# Fitting a minibinder to a bacterial SRPBCC protein

The surface we are looking at is a stretch of β-sheet bordered by loops, where arginines and histidines stand around an exposed glycine. It belongs to a bacterial SRPBCC domain-containing protein, and a 71-residue minibinder lays its first helix across it.

Here is the target: MPPTRRDPATPVGRTRDTGFQIGVRRTLDLPAEDAWKLLTSPEGAETWLGRGDGIDLAPGTAYRLADGSHGEVRVFVPGSHLRATRQPGDWPRPSTVQVRVLPKGERSVVAFHEEHLPGAPEREERREHYSAALDALERLAGEW

And here is the starting binder: MKKFTEEQEERKEIIQAFMQRFMDEKKMTEEEFKEYFKKSTSKEEIEKVKELLEEEKYDEALDFFEKFLNQ

The two are predicted to dock like this:
């Protein structure tokens, strides 16, 4: 039986396989403008990004979470979407997270995407993470 | 809801995330992207991508968009 192949080369070529990405989305009972305000508020950001002290989501801003994860905000388009890198402290490379809000009548769709995850286990963990974030966001939306 | 619907929604989000990144990098509006896509993609290629998505060949569909978006 051949040995399990390991790729010591750059992982960039592996991203074309797209096996280590995740997309999770849900309709929330908030207009898009309010969903964006919630997502980017300190309380909202804690659900999908994580706990941190004074997290600023302005473009070009670095952030650091309580669990040691860090990253940079690359794109921030108010009312629409943001993109940021995310690197847990023991990872050799960051993933990239994108958050989008889409109008849906008087409600909105909140959509999370993450790519460059190191493997299938991490992909499934992130699926659960964003699902839980959306559950929390729904509860917060009900208090709006 | 049905399992395949959830997988289709995930694939939609992955594709839309790639499109959003492309528009940001090229500084295009959504209308400009649609015109660019139509000019850059044959009707046959568009139908091929739809077929790939319907057949759940998501890696191939994403390879198409990645190649297209890197032009």
């Amino acid at each position: 039986m051949p040995p399990t192949r390991r790729d010591p080369a750059t992982p960039v070529g592996r991203t074309r396989d797209t096996g280590f990405q995740i997309g999770v989305r849900r309709t929330l009972d908030l207009p898009a403008e309010d969903a964006w305000k919630l997502l980017t508020s300190p309380e909202g950001a804690e659900t999908w990004l994580g706990r941190g002290d004074g997290i600023d989501l302005a473009p070009g801003t670095a952030y650091r979470l309580a669990d040691g994860s860090h990253g940079e905000v690359r794109v921030f388009v108010p009312g629409s979407h943001l993109r940021a890198t995310r690197q847990p402290g023991d990872w050799p490379r960051p993933s990239t997270v994108q958050v989008r809000v889409l109008p849906k009548g008087e409600r909105s769709v909140v959509a999370f995407h993450e790519e460059h995850l190191p493997g299938a286990p991490e992909r499934e963990e992130r699926r659960e993470h964003y699902s839980a974030a959306l559950d929390a966001l729904e509860r917060l939306a009900g208090e709006w | 809801m049905k399992k395949f619907t959830e997988e289709q929604e995930e694939r939609k989000e992955i594709i839309q995330a790639f499109m959003q990144r492309f528009m940001d990098e090229k500084k295009m509006t959504e209308e400009e992207f649609k015109e660019y896509f139509k000019k850059s993609t044959s009707k046959e290629e568009i139908e091929k991508v739809k077929e790939l998505l319907e057949e759940e060949k998501y890696d191939e569909a994403l390879d198409f968009f990645e190649k297209f978006l890197n032009q």

Along that helix, E10, E13 and D24 pair with target arginines, while I14 and A17 rest against the target's H113. Each trial mutates the best design so far, which we call the incumbent. Every structure and every change in binding is computed from predicted interfaces, not measured.

## Trial 1: E13→D/F18→V

We begin with E13→D/F18→V, and predicted binding is reduced. In the incumbent, E13 forms salt bridges with the target's R25 and R100, and F18 lies against its Q21. The mutant cannot be placed reliably, so we cannot say what becomes of those contacts or which mutation is responsible.

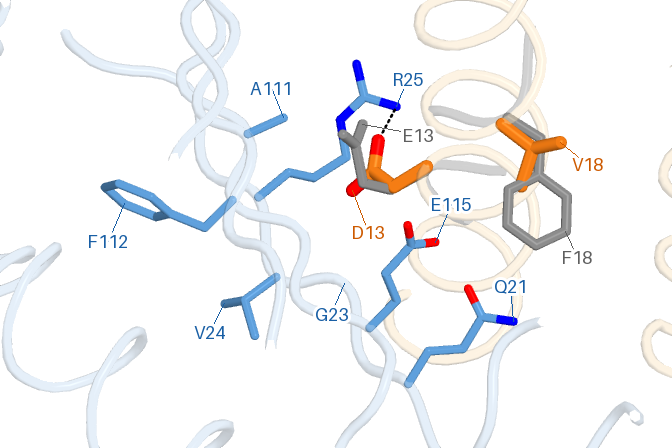
E13→D/F18→V near target Q21, G23 and R25, with old side chains gray, new ones orange and target residues blue. These views use one predicted model apiece and draw its polar contacts as dashes; the text counts only contacts that most of the models share.

## Trial 2: K12→L/Q16→E

The calculation favors K12→L/Q16→E, and the pair is carried forward. Binder Q16 hydrogen-bonds to target R25 and R100; glutamate turns these links into salt bridges. Position 12 only grazes R25 either way. Elsewhere, the backbone of binder A17 gains a hydrogen bond to target Q98, and binder E9 loses its bridge to R25. Charge pairing is a tempting explanation, but this trial cannot separate the two mutations.

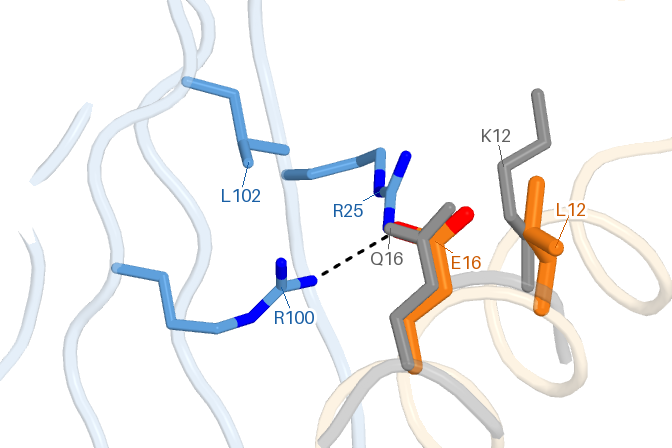
K12→L/Q16→E beside target R25, R100 and L102.

## Trial 3: E13→T

With E13→T, predicted binding is improved, giving us a new incumbent. Threonine gives up the salt bridges to target R25 and R100, but stays against G23 and hydrogen-bonds to R25. The binder shifts, bringing its F18 onto target H113. Glycine leaves a strand's backbone exposed, and a compact, neutral side chain may suit that spot better.

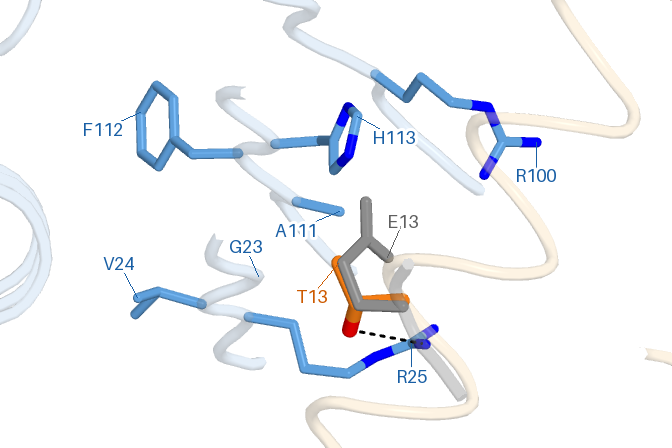
E13→T with target G23, R25, R100 and H113.

## Trial 4: E7→K/F18→L/E51→K

E7→K/F18→L/E51→K leaves predicted binding about the same, so the incumbent stays. Binder positions 7 and 51 make no lasting contact with either charge. F18 rests on target T18 and H113, which the smaller leucine merely brushes. As the binder moves, its N70 meets target R16 and its E10 loses a hydrogen bond to target G23, so gains and losses may cancel.

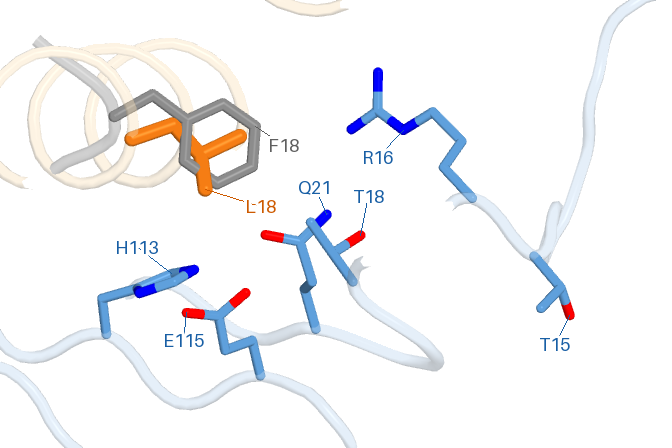
F18→L among target T18, Q21, H113 and E115.

## Trial 5: E16→W

Next comes E16→W, which is disfavored by the calculation. The salt bridges to target R25 and R100 disappear, leaving a hydrogen bond from the tryptophan's backbone to R100. The binder also shifts, and its A17 lets go of target Q98. A bulky ring seems a poor substitute for a flexible polar side chain beside these arginines.

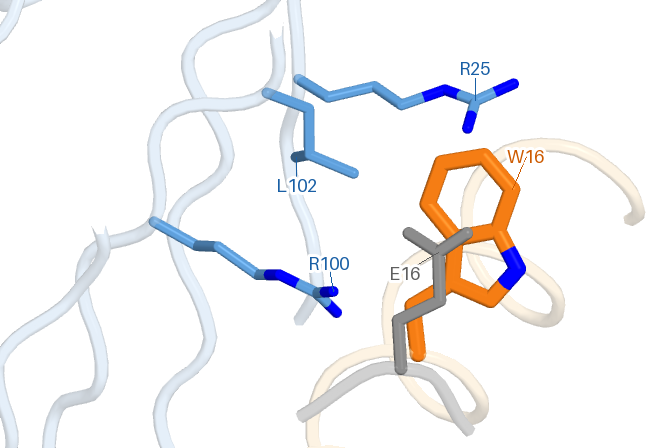
E16→W next to target R25, R100 and L102.

## Trial 6: Q20→R

Predicted binding is essentially unchanged by Q20→R, and we keep glutamine. Arginine still lies against target H81 and Q98, but loses the hydrogen bond to H81 and brings a positive charge near R100. Binder E16 and A17 also lose their links to R100 and Q98. The contacts do not explain why this costs so little.

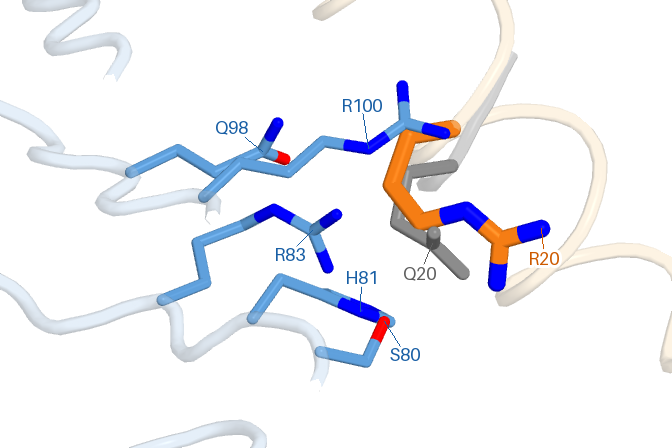
Q20→R amid target H81, R83, Q98 and R100.

## Trial 7: L12→T/E16→N

L12→T/E16→N sharply reduces predicted binding. Threonine makes closer contact with target R25, but asparagine hardly reaches R25 and R100, where glutamate forms salt bridges. Binder A17 and F18 also lose contacts with target Q98 and H113, respectively. Shorter reach at position 16 is a plausible cause, although the threonine may contribute.

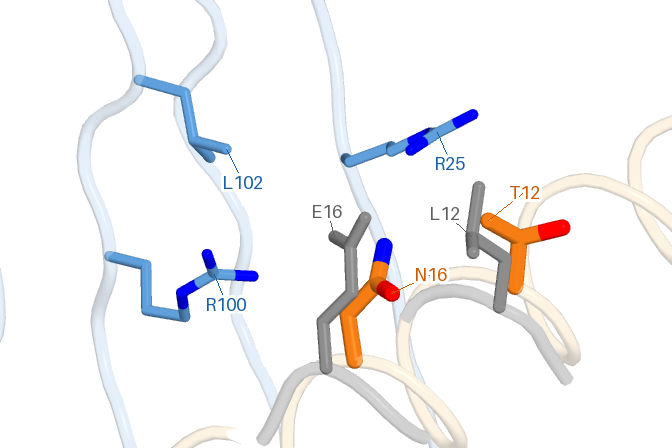
L12→T/E16→N alongside target R25, R100 and L102.

## Trial 8: E10→D/E51→K

The calculation disfavors E10→D/E51→K. Binder position 51 again has no stable contact. Aspartate at 10 still touches target G23 and pairs with R127, but the hydrogen bond to the G23 backbone is gone. This suggests that glutamate's extra carbon lets it serve both partners at once.

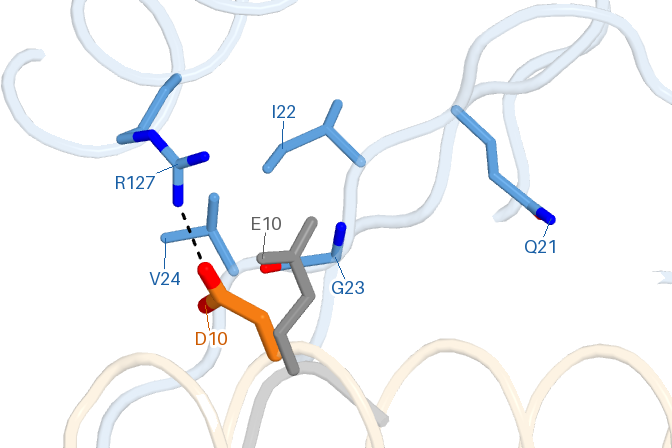
E10→D by target I22, G23 and R127.

## Trial 9: F18→L/M23→K/K26→N

For F18→L/M23→K/K26→N, predicted binding is improved, and all three mutations enter the incumbent. Leucine keeps contact with target T18 but leaves H113, while binder positions 23 and 26 have no steady partner before or after.

The gains appear elsewhere as the binder resettles. Its R21 hydrogen-bonds to the backbone of target R16 and leans on E115, and its F22 meets target R14. This closer engagement with the loop may explain the result. F18→L brings no gain with its companions in trial 4, so we cannot credit leucine alone.

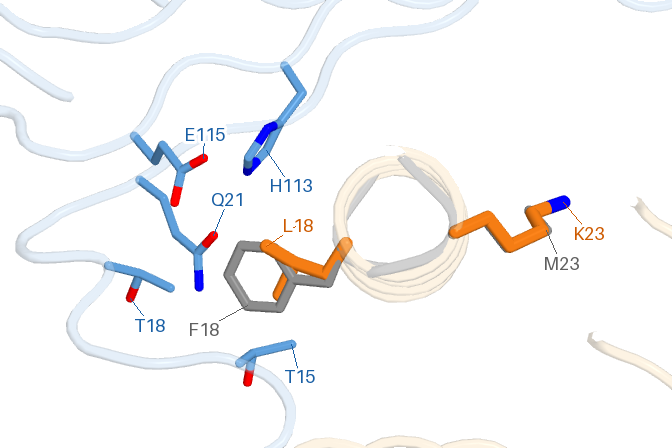
F18→L/M23→K near target T18, Q21 and H113, with the old binder superimposed on the new pose.

## Trial 10: E16→Q

Now E16→Q restores the original glutamine, and predicted binding holds about level. The incumbent keeps glutamate. A hydrogen bond to target R25 replaces the salt bridges to R25 and R100 at little apparent cost. That tempers our reading of trial 2: length and a polar tip may matter more here than charge.

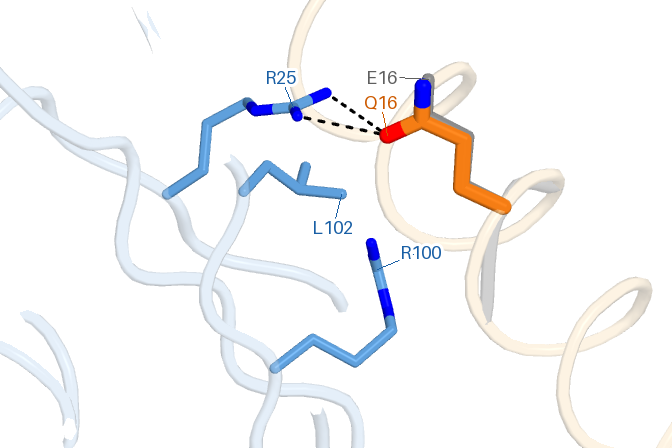
E16→Q with target R25, R100 and L102.

## Trial 11: E9→D/E45→M/F68→L

Predicted binding is reduced with E9→D/E45→M/F68→L. Binder position 9 stays marginal, and 45 stays off the interface. F68, on the fourth helix, rests against target R14 and hydrogen-bonds to it through its own backbone; leucine does neither. The newly gained contacts of binder R21 and F22 vanish too. Aromatic rings pair well with arginine's flat tip, so losing the ring is a likely contributor.

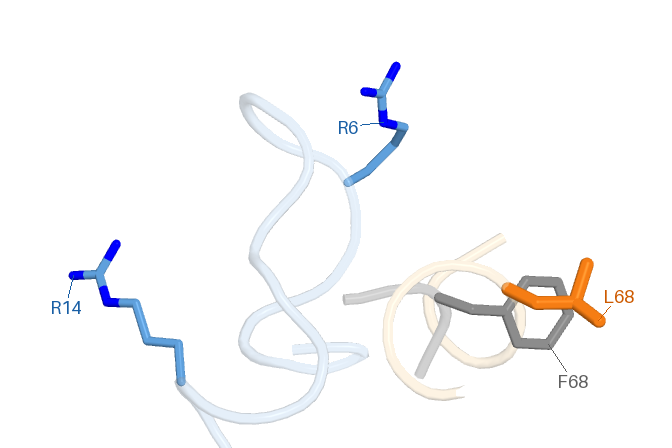
F68→L beside target R6 and R14.

## Trial 12: E10→H/E16→D

E10→H/E16→D is strongly disfavored by the calculation. Histidine preserves the hydrogen bond to target G23, but touches R127 without a salt bridge. Aspartate still pairs with target R25, yet holds R100 only through its own backbone. The binder shifts, and its Q20 and R21 lose hydrogen bonds. Both mutations give up an arginine pairing, and we cannot divide the cost between them.

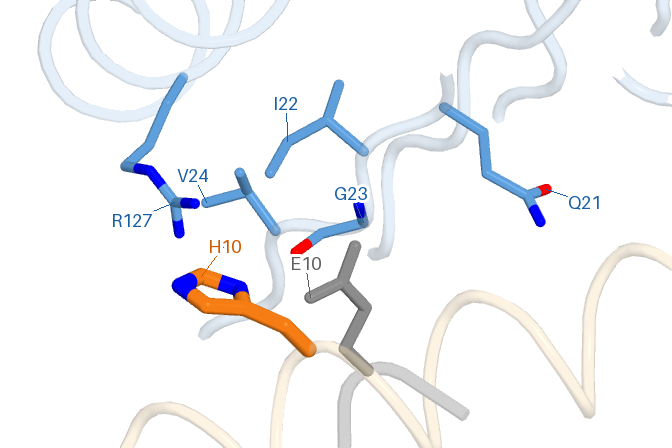
E10→H near target I22, G23 and R127.

## Trial 13: K67→R

K67→R makes no appreciable difference to predicted binding and is not kept. Neither side chain holds on to the target from this spot on the fourth helix, and the charge is conserved. Binder Q20 slips off target R100, apparently with little consequence.

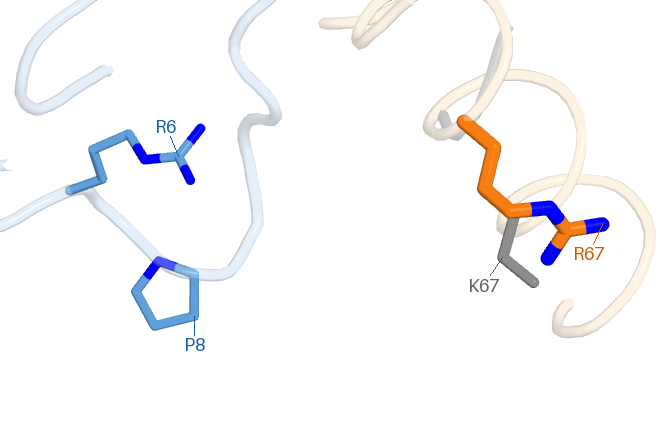
K67→R with target R6 and P8.

## Trial 14: M1→E/I14→T/N70→I

With M1→E/I14→T/N70→I, predicted binding is reduced. Binder positions 1 and 70 make at most glancing contact. I14, however, sits against target Q21, I22 and H113. Threonine loses I22 and hydrogen-bonds to the G23 backbone, while binder E10 loses its own bond there, and Q20 and R21 lose others. Position 14 probably prefers hydrophobic bulk, though it is not tested alone.

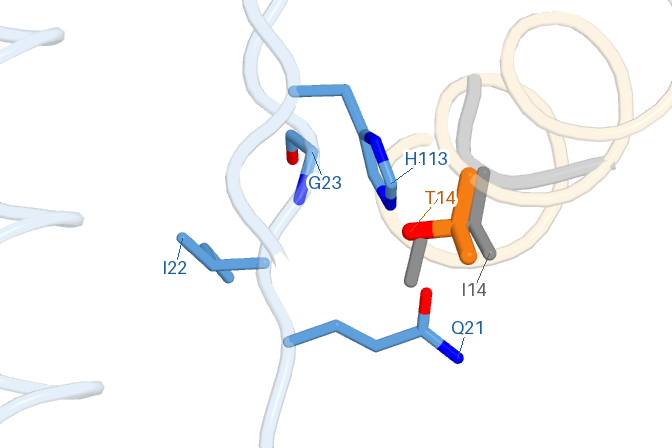
I14→T among target Q21, I22, G23 and H113.

## Trial 15: S40→N

The calculation is indifferent to S40→N, so serine stays. From the second helix, serine only skims target R14, whereas asparagine lies against it and adds a hydrogen bond. Such a bond may do little more than replace one with water.

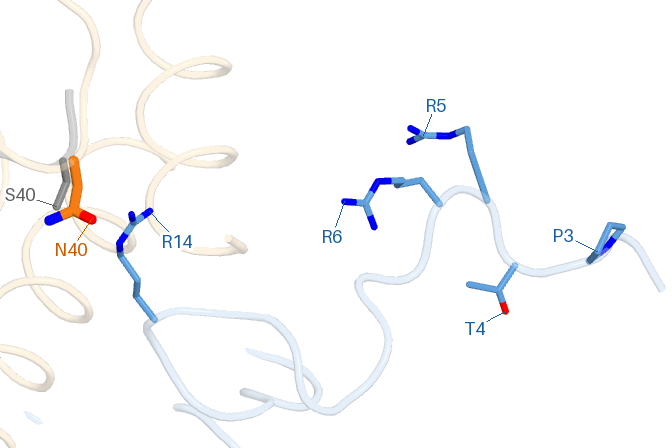
S40→N near target R5, R6 and R14.

## Trial 16: L12→A

After L12→A, predicted binding is about unchanged, and the incumbent stands. Both side chains just brush target R25. The binder shifts, so that its E9 pairs with R25 and its Q71 backbone bonds to target R14, while its R21 loses contacts at target R16 and E115. These changes may offset one another, and leucine appears dispensable.

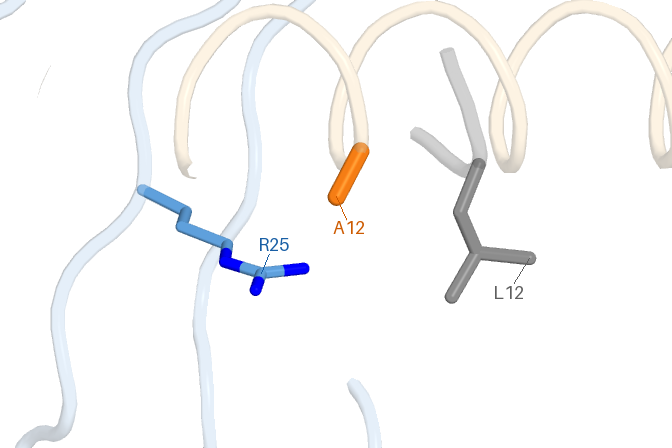
L12→A beside target R25.

## Trial 17: E66→Y

E66→Y reduces predicted binding. Glutamate has no regular partner on the target, and tyrosine only grazes T18 and Q21 there. The losses are indirect: binder R21 loosens at target R16 and E115, and binder Y36 no longer rests against target R14. How tyrosine brings this about is unclear from the contacts.

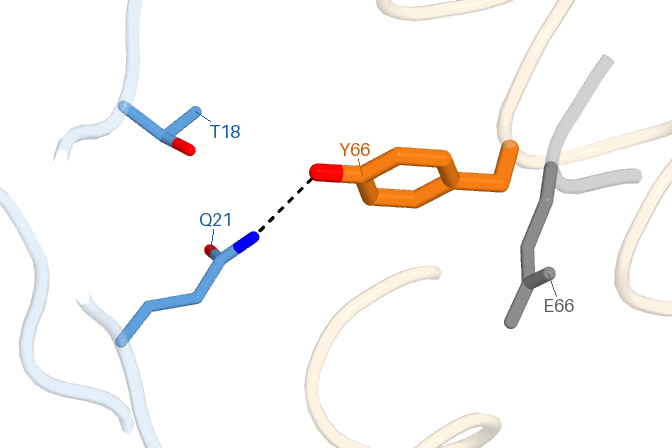
E66→Y by target T18 and Q21.

## Trial 18: A17→D

We turn to A17→D, and predicted binding is greatly reduced. Aspartate keeps alanine's contacts with target Q98 and H113, and even adds a salt bridge to R100. But binder L18, Q20 and R21 lose contacts with target T18, Q98 and R16, respectively. Squeezing a charge into a space suited to a methyl group probably costs more than the bridge repays.

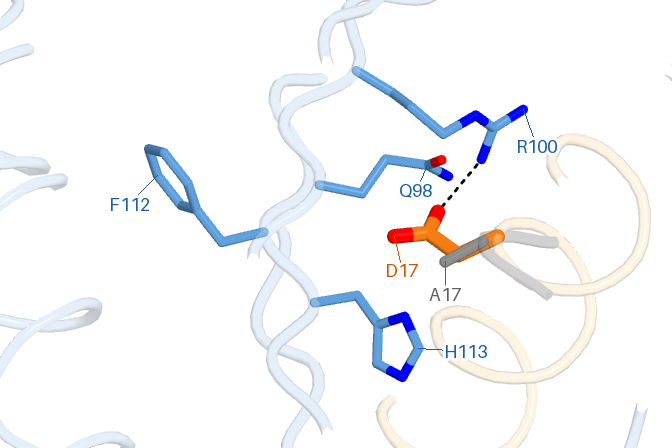
A17→D amid target Q98, R100 and H113.

## Trial 19: D24→Y/E45→W

D24→Y/E45→W is disfavored by the calculation. Binder position 45 remains off the interface. D24 hydrogen-bonds to target H81 and pairs with R83; tyrosine trades both for contact with V75. The binder shifts, and its E16, A17 and Q20 lose contacts with target R100 or Q98. Losing the aspartate is the likelier cause, though the mutations are not separated.

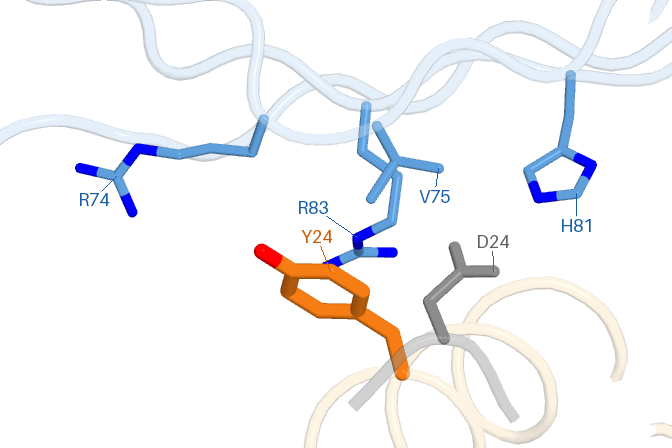
D24→Y with target V75, H81 and R83.

## What this target asks of a binder

The best design overall comes from trial 9 and carries K12→L/E13→T/Q16→E/F18→L/M23→K/K26→N. Its predicted binding is greatly improved over the start, and its interface is modelled with confidence.

Its sequence is: MKKFTEEQEERLTIIEALMQRFKDENKMTEEEFKEYFKKSTSKEEIEKVKELLEEEKYDEALDFFEKFLNQ

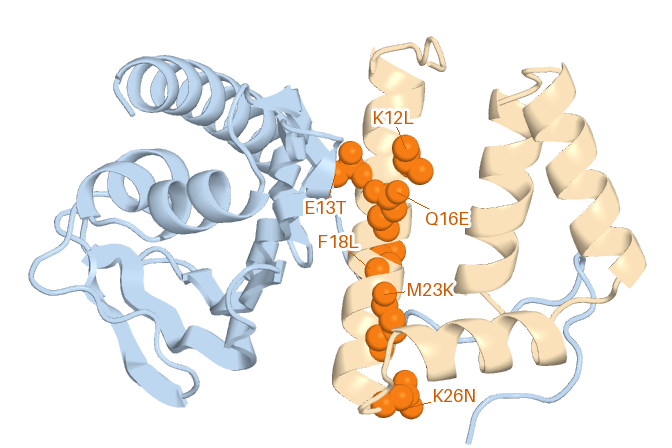
The whole final complex, with the target pale blue, the binder pale orange and side chains that differ from the start as orange spheres.

The predictions favor a first helix with an acid at each end of its contact face: E10 for target R127 and the G23 backbone, and D24 for target H81 and R83. Between them, they favor compact threonine at 13, hydrophobic isoleucine at 14 and small alanine at 17. Position 16 suits glutamate or glutamine, and 20 accepts glutamine or arginine.

They also favor engaging the target's loop. Binder L18 touches target T18, binder R21 links the target's R16 backbone with E115, and binder F22, Y36, F68 and the backbone of L69 gather around target R14.

The clearest things to avoid in the binder are aspartate at 17, tryptophan at 16 and tyrosine at 66. Combined mutations also caution against shortening 10 or 16, making 14 polar, or removing the acid at 24 or the ring at 68. On this arginine-rich surface, the predictions favor side chains that fit and preserve their neighbors' contacts over those that simply add a salt bridge.